The target is a DUF961 domain-containing protein from Bacillales.

Target sequence: MSINVRDLLDASKLGKKGLVVEAPEPYTKYENGEKTDEIAGYRYQVILSASTWDKISIKVEESSPSIKKEQFQNDNPIPVIMEDLSANAYVTRDRRVGLSFKANSIHPEK

Starting nanobody, numbered sequentially along the chain: QVQLQESGGGLVQAGGSLRLSCAASGSSIPLRLVGWYRQAPGKQREFVAISVRKVEEYAGSVKGRFTISRDNAKNTVYLQMNSLEPEDTAVYYCNVWRNRRDYWGQGTQVTVSA

Backbone model:
Amino acid sequence: MSINVRDLLDASKLGKKGLVVEAPEPYTKYENGEKTDEIAGYRYQVILSASTWDKISIKVEESSPSIKKEQFQNDNPIPVIMEDLSANAYVTRDRRVGLSFKANSIHPEK
Amino acid sequence: QVQLQESGGGLVQAGGSLRLSCAASGSSIPLRLVGWYRQAPGKQREFVAISVRKVEEYAGSVKGRFTISRDNAKNTVYLQMNSLEPEDTAVYYCNVWRNRRDYWGQGTQVTVSA
């Protein structure tokens, strides 16, 4: 099939605002099927506060995270803006459809 | 590993009240991010209520009627449901987010008769 599922999915209904619930964690690049020691970006755990209130994991390709552990005063979540949120679909081992998410950027709301 | 068990569901007439409980076991760490979701037959699971520190939010259809609360000493989350309507009929699930993982209970049935 030449149709790419990512091109058919539209994440705009999930909104641009969210709540980051913990410090993002780095993920690394893979080259030729092998893990490198080079950081590809950061993975954010976000509550979709402008839509479903589901919790999702969003990858952002960036050299440093926009939010650090010290910014979570009293363990409160941080309001954020997500730019260009996109989704892709995949099939899990138990034959359910899963979603993966990426954004161009995630940054604190003011 | 956290395990969640919901209780308190049942059959109630419209206008009545129920209090759901969700007991968490397998951890002594206080609950931080907790929620309630529901699924009616033939529909997708939908948001009901969430509590995280200073943030509490409710689905529009239940706001003013339902209240989420917790007792951290007992590792238990509650959902007080007042002024119940037949449209509230569903299986209710509690949800806890910890250590980058969602934990879900097996659900408790709530049936509201006209």

All structures and binding outcomes here are computed predictions, not measurements.

Problem: The nanobody's Arg100, in CDR3, forms salt bridges with the target's Glu22 and Glu25. What does Arg100→Ala do?

Solution: It is predicted to destabilize the complex. Alanine makes a backbone hydrogen bond to target Glu22 and touches Gln45, but probably cannot replace a side chain that reaches both acids.

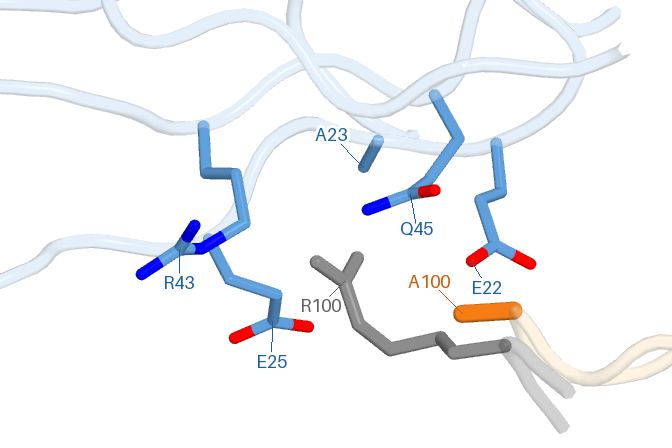
Arg100→Ala near target Glu22, Glu25 and Gln45, with the old side chain gray, the new one orange and target residues blue. The close-ups each come from a single predicted structure, whose polar contacts are dashed; some don't hold up in repeat predictions, and the text doesn't count them.

Problem: Lys54, in the binder's CDR2, only grazes target Asn76. Does Lys54→Arg matter?

Solution: Predicted binding is essentially unchanged. Arginine finds no lasting partner, and the starting design remains the incumbent, the best so far.

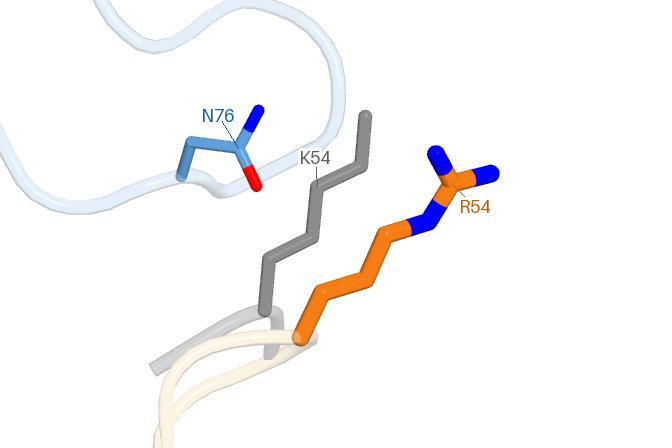
Lys54→Arg beside target Asn76.

Problem: The binder's Glu57, in CDR2, rests against target Trp53. How does Glu57→Asp fare?

Solution: The mutation is predicted to impair binding. Aspartate still touches the tryptophan, but its shorter chain may offer the ring less nonpolar surface.

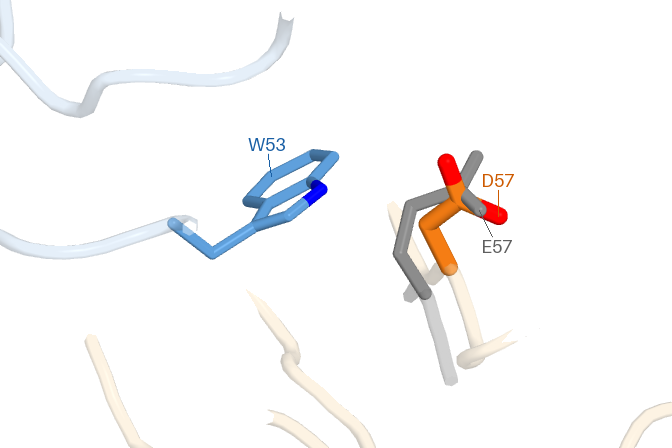
Glu57→Asp beside target Trp53.

Problem: In CDR2, Arg53 hydrogen-bonds to the backbone of target Asn74 and lies against Asp75 and Asn76. What follows from Arg53→Gly?

Solution: This is predicted to stabilize the complex and becomes the incumbent. Glycine hardly touches that target loop, and binder Arg32 loses its hydrogen bond to the Asp75 backbone. However, binder Lys54 gains a backbone hydrogen bond to Asn76, while Val55 and Trp97 reach the target's Leu19 and Glu22, respectively. Glycine's small size and flexibility may let CDR2 settle more comfortably.

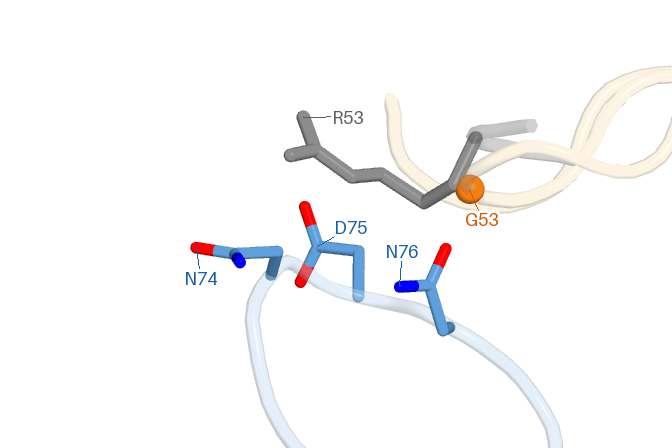
Arg53→Gly beside target Asn74, Asp75 and Asn76.

Problem: Binder Ile50, in CDR2, contacts the target's Ile47 and Trp53, while Arg100 pairs with its Glu22 and Glu25. What about Ile50→Lys/Arg100→His?

Solution: Predicted binding stays about level, so the incumbent stands. Lysine keeps both contacts, and histidine hydrogen-bonds to both glutamates, perhaps substituting for the salt bridges as alanine cannot. Binder Tyr37 loses its hydrogen bond to the target's Trp53 backbone. The two mutations could also be offsetting each other.

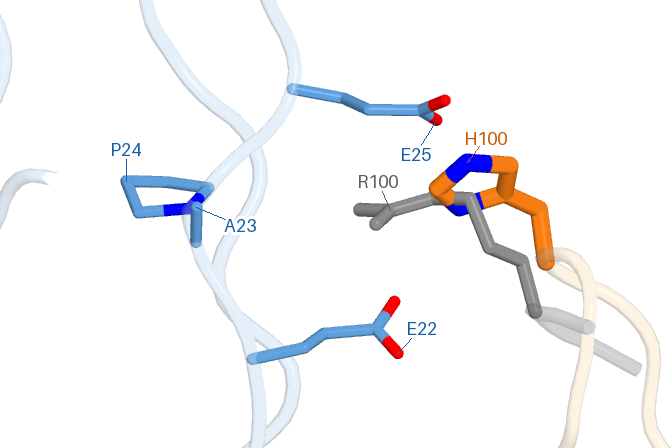
Arg100→His near target Glu22 and Glu25.

Problem: The binder's Leu31, in CDR1, has no persistent contact with the target. Is Leu31→Ile felt?

Solution: The complex is predicted to be about as stable as before. Isoleucine also stays clear of the target, though binder Leu33 loses contact with target Val21.

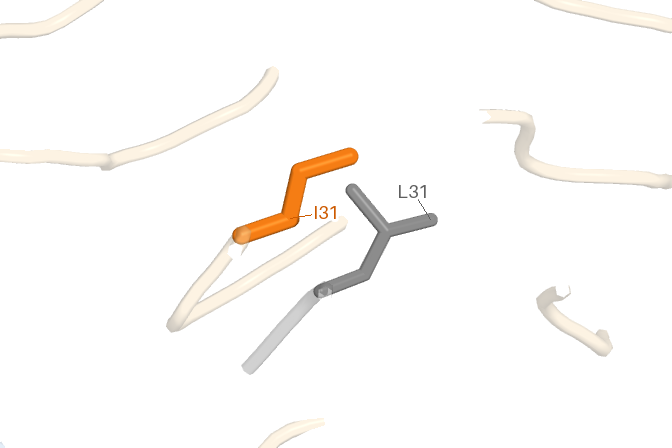
Leu31→Ile, with no target residue close enough to draw.

Problem: CDR1's Arg32 hydrogen-bonds to the backbone of target Val21 and forms a salt bridge with Asp75. What happens with Arg32→Leu?

Solution: No real change in binding is predicted. Leucine lies against target Glu22 and Asp75, so packing may compensate for polar bonds that compete with water anyway.

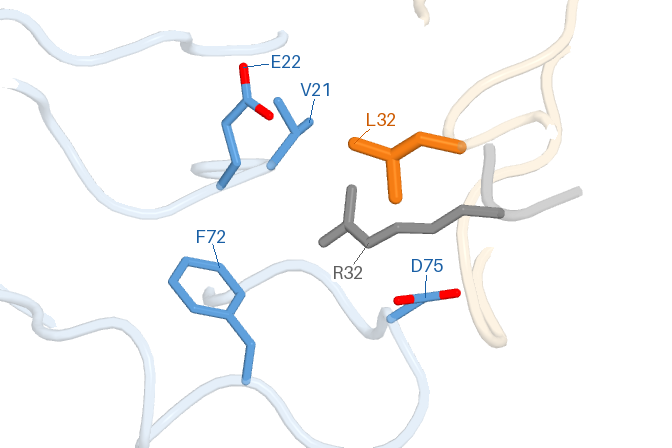
Arg32→Leu among target Val21, Glu22 and Asp75.

Problem: Binder Arg32 still engages the target's Val21 and Asp75, and Gly53 just brushes its Asn74–Asn76 loop. Where does Arg32→Lys/Gly53→Arg lead?

Solution: The pair is predicted to impair binding. Lysine merely touches target Asp75. Arginine regains its bond to the Asn74 backbone, but the binder's Lys54 and Val55 lose the contacts gained in round 4. That reversal points toward position 53, although Lys32 may contribute.

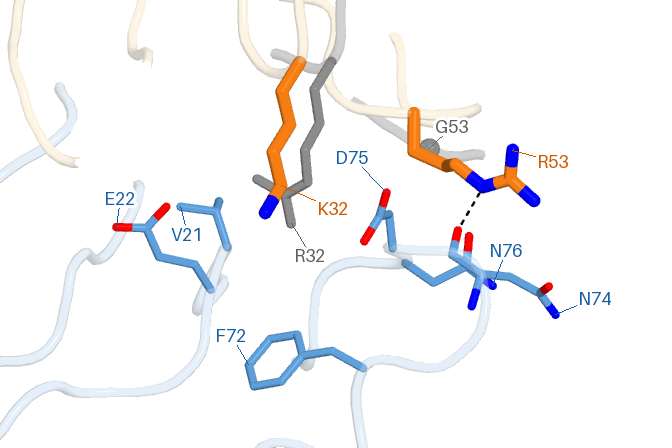
Arg32→Lys/Gly53→Arg near target Val21, Asn74, Asp75 and Asn76.

Problem: Ile29, in CDR1, makes no regular target contact, and binder Lys54 has a backbone hydrogen bond to target Asn76. What comes of Ile29→Ser/Lys54→Asn?

Solution: Together they are predicted to improve binding, and both enter the incumbent. Serine stays off the target and asparagine keeps the backbone bond. The binder's framework Tyr37 gains a hydrogen bond to target Lys55, while Trp97 loses one to Glu22. The mutated residues' contacts do not explain the gain, and neither can be credited alone.

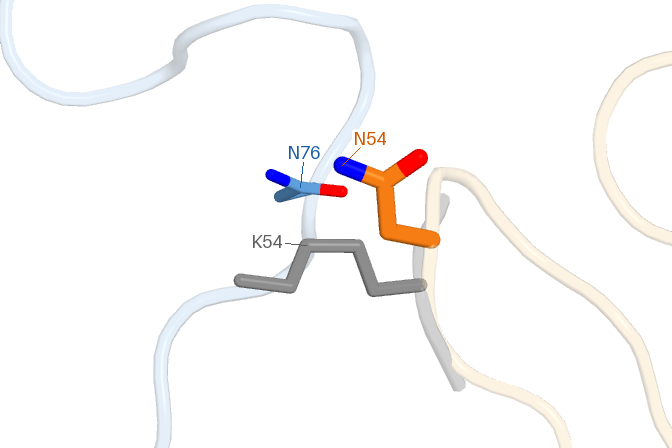
Lys54→Asn beside target Asn76.

Problem: Binder Gly53 makes only glancing contact with target Asn74, Asp75 and Asn76. What is the effect of Gly53→Trp?

Solution: It is predicted to destabilize the complex severely. Tryptophan contacts all three and hydrogen-bonds to the Asp75 backbone. Yet binder Asn54 loses its bond to target Asn76, and Leu33 and Tyr37 both let go of target Lys55. The bulky ring probably shifts the nanobody on its site.

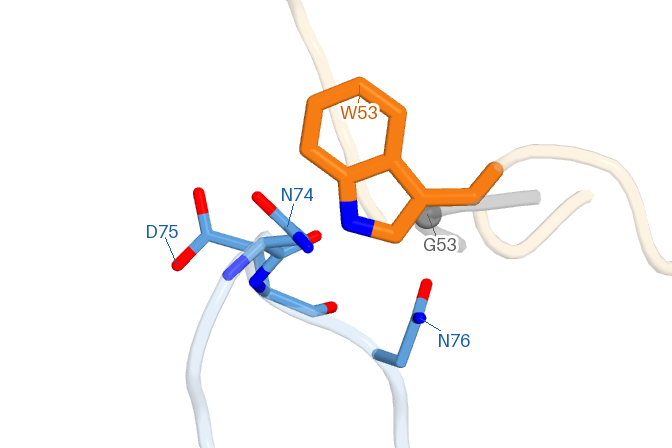
Gly53→Trp beside target Asn74, Asp75 and Asn76.

Problem: Binder Glu57 still leans on target Trp53. How does Glu57→Phe compare?

Solution: Phenylalanine is predicted to improve binding and joins the incumbent. It contacts the target's Leu19, Trp53 and Pro77, a nonpolar patch that likely suits an aromatic ring better than either acid. Meanwhile, binder Arg32 moves its salt bridge from target Asp75 to Glu22, which Arg100 gives up, and Ile50 leaves Trp53.

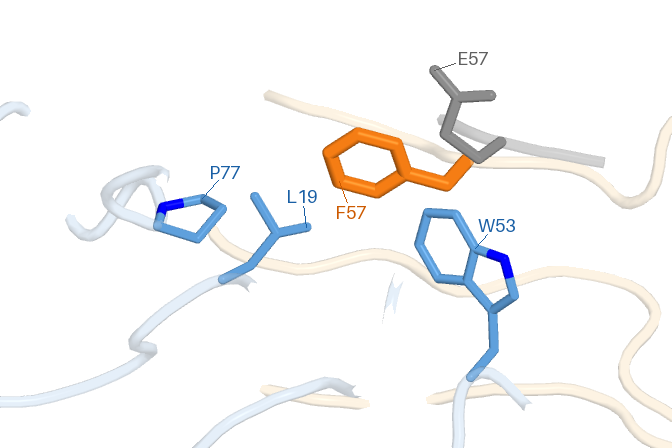
Glu57→Phe among target Leu19, Trp53 and Pro77.

Problem: Binder Asn54 holds target Asn76 through a backbone hydrogen bond. Does Asn54→Leu change anything?

Solution: The prediction barely moves. Leucine touches target Asn74 and preserves the bond, which presumably needs no particular side chain.

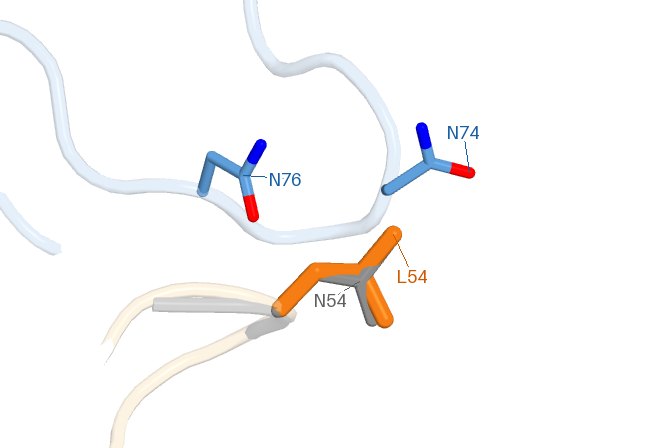
Asn54→Leu near target Asn74 and Asn76.

Problem: In CDR2, Gly53 skims the target's Asn74–Asn76 loop and Val55 sits against its Pro77. What does Gly53→Thr/Val55→Ala bring?

Solution: The combination is predicted to destabilize the complex. Threonine hydrogen-bonds to the backbone of target Asp75, and alanine still touches Pro77. Losing glycine's flexibility or valine's larger surface could be responsible.

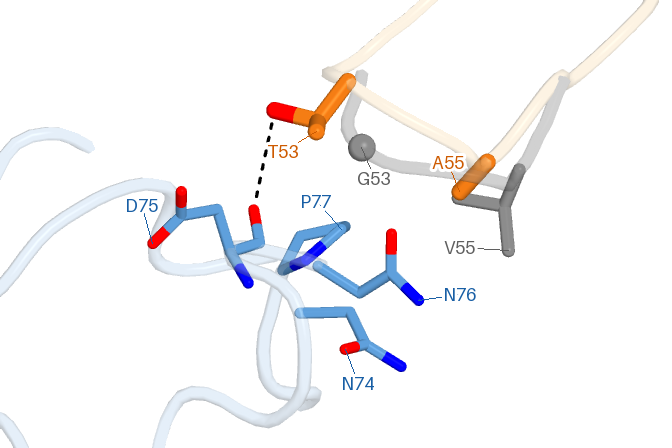
Gly53→Thr/Val55→Ala near target Asn74, Asp75, Asn76 and Pro77.

Problem: CDR3's Asn95 hydrogen-bonds to target Lys55. What is the result of Asn95→Thr?

Solution: The swap is predicted to impair binding. Threonine makes no sustained target contact, probably because its hydroxyl cannot reach as far as asparagine's amide.

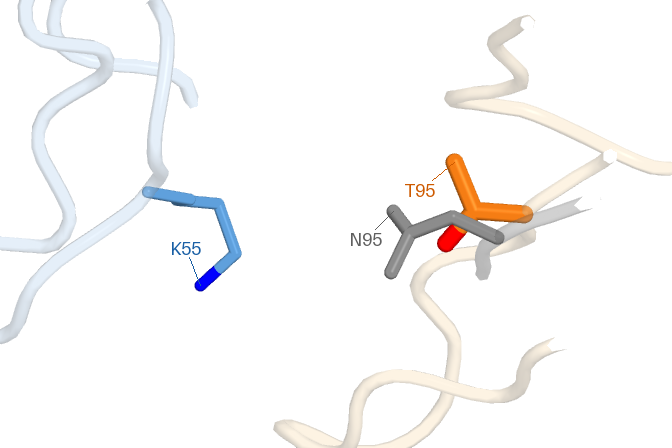
Asn95→Thr beside target Lys55.

Problem: In CDR2, Ile50 touches target Ile47 and Val52 touches target Pro77. How does Ile50→Phe/Val52→Leu turn out?

Solution: These mutations are predicted to destabilize the complex. Phenylalanine adds contact with target Trp53, and leucine with Val21. The extra bulk may crowd the interface, but the contacts alone do not explain the loss.

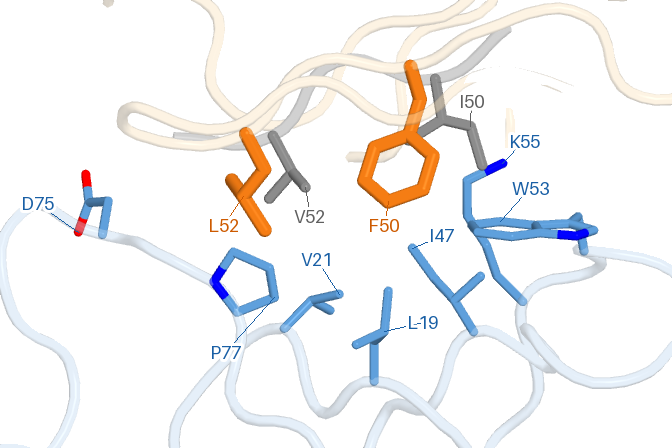
Ile50→Phe/Val52→Leu near target Val21, Ile47, Trp53 and Pro77.

Problem: Binder Val55 rests on target Pro77. What does Val55→Met do?

Solution: Predicted stability is much the same, and valine stays. Methionine keeps the contact and also reaches target Asn76, suggesting there is room here but little to gain.

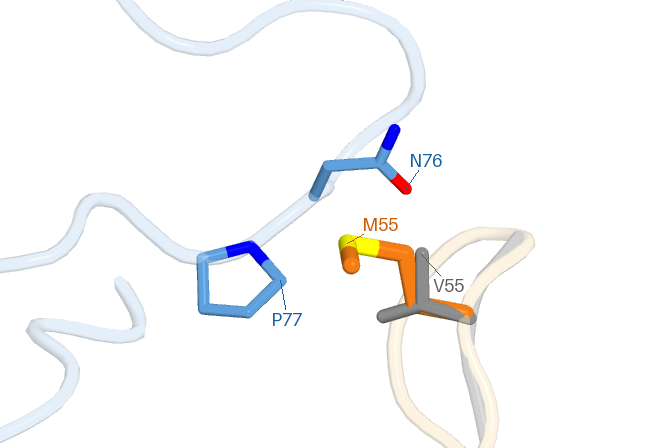
Val55→Met beside target Asn76 and Pro77.

Problem: Binder Ile50 meets target Ile47, and Gly53 scarcely touches the target's Asn74–Asn76 loop. What follows from Ile50→Tyr/Gly53→Leu?

Solution: The pair is predicted to impair binding. Tyrosine trades target Ile47 for Trp53 and a hydrogen bond to Lys55, while leucine contacts Val21, Asp75, Asn76 and Pro77. Binder Arg32 loses its bonds to target Val21 and Glu22, pairing with Asp75 instead, and Leu33 leaves target Lys55. Either larger side chain may be displacing CDR1.

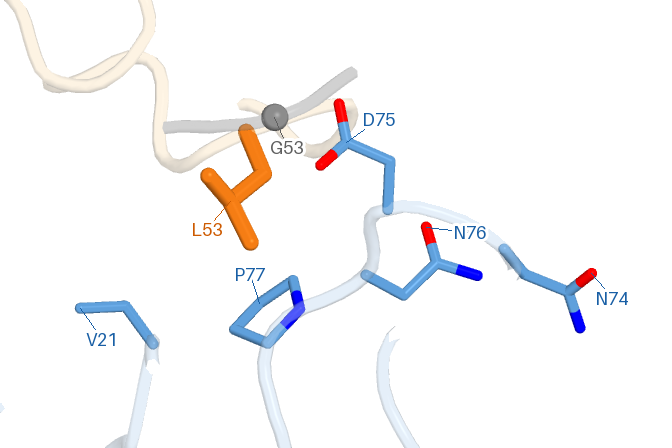
Gly53→Leu near target Val21, Asp75, Asn76 and Pro77.

The best design is the incumbent from round 11, carrying Ile29→Ser/Arg53→Gly/Lys54→Asn/Glu57→Phe. It is predicted to improve binding greatly over the start, with a confidently modelled interface.

Final sequence: QVQLQESGGGLVQAGGSLRLSCAASGSSSPLRLVGWYRQAPGKQREFVAISVGNVEFYAGSVKGRFTISRDNAKNTVYLQMNSLEPEDTAVYYCNVWRNRRDYWGQGTQVTVSA

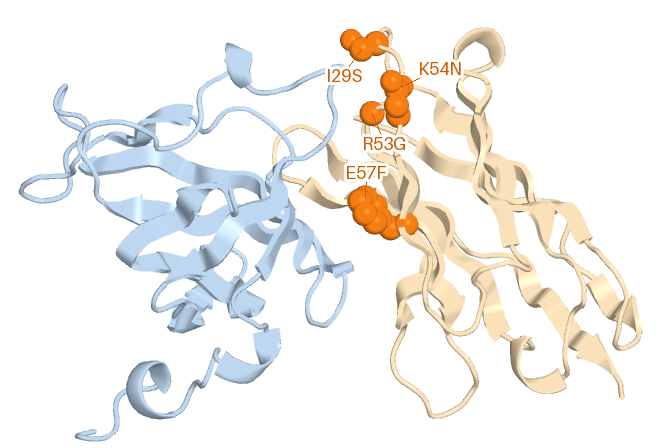
The final complex, with the target pale blue, the binder pale orange and side chains that differ from the start as orange spheres.

The predictions favor nonpolar cover for the target's Leu19, Val21, Ile47, Trp53 and Pro77, supplied by the binder's Leu33, Phe47, Ile50, Val52, Val55 and an aromatic residue at 57. They also favor polar partners around target Lys55: the binder's Asn95, Tyr37 and Asp102, with Trp97 packed alongside. Of these four, only Asn95 is tested by mutation. Binder position 100 appears to need a side chain that can bond to the target's Glu22 or Glu25.

Beside the target's Asn74–Asn76 loop, glycine is favored at binder position 53, while 54 contributes through its backbone and tolerates varied side chains. Positions 31 and 32 also accept some change. The predictions argue against bulk at 53, an acid at 57, threonine at 95 and alanine at 100, and, less certainly, against aromatic rings at 50. On this target, a side chain that makes more contacts does not necessarily give better predicted binding.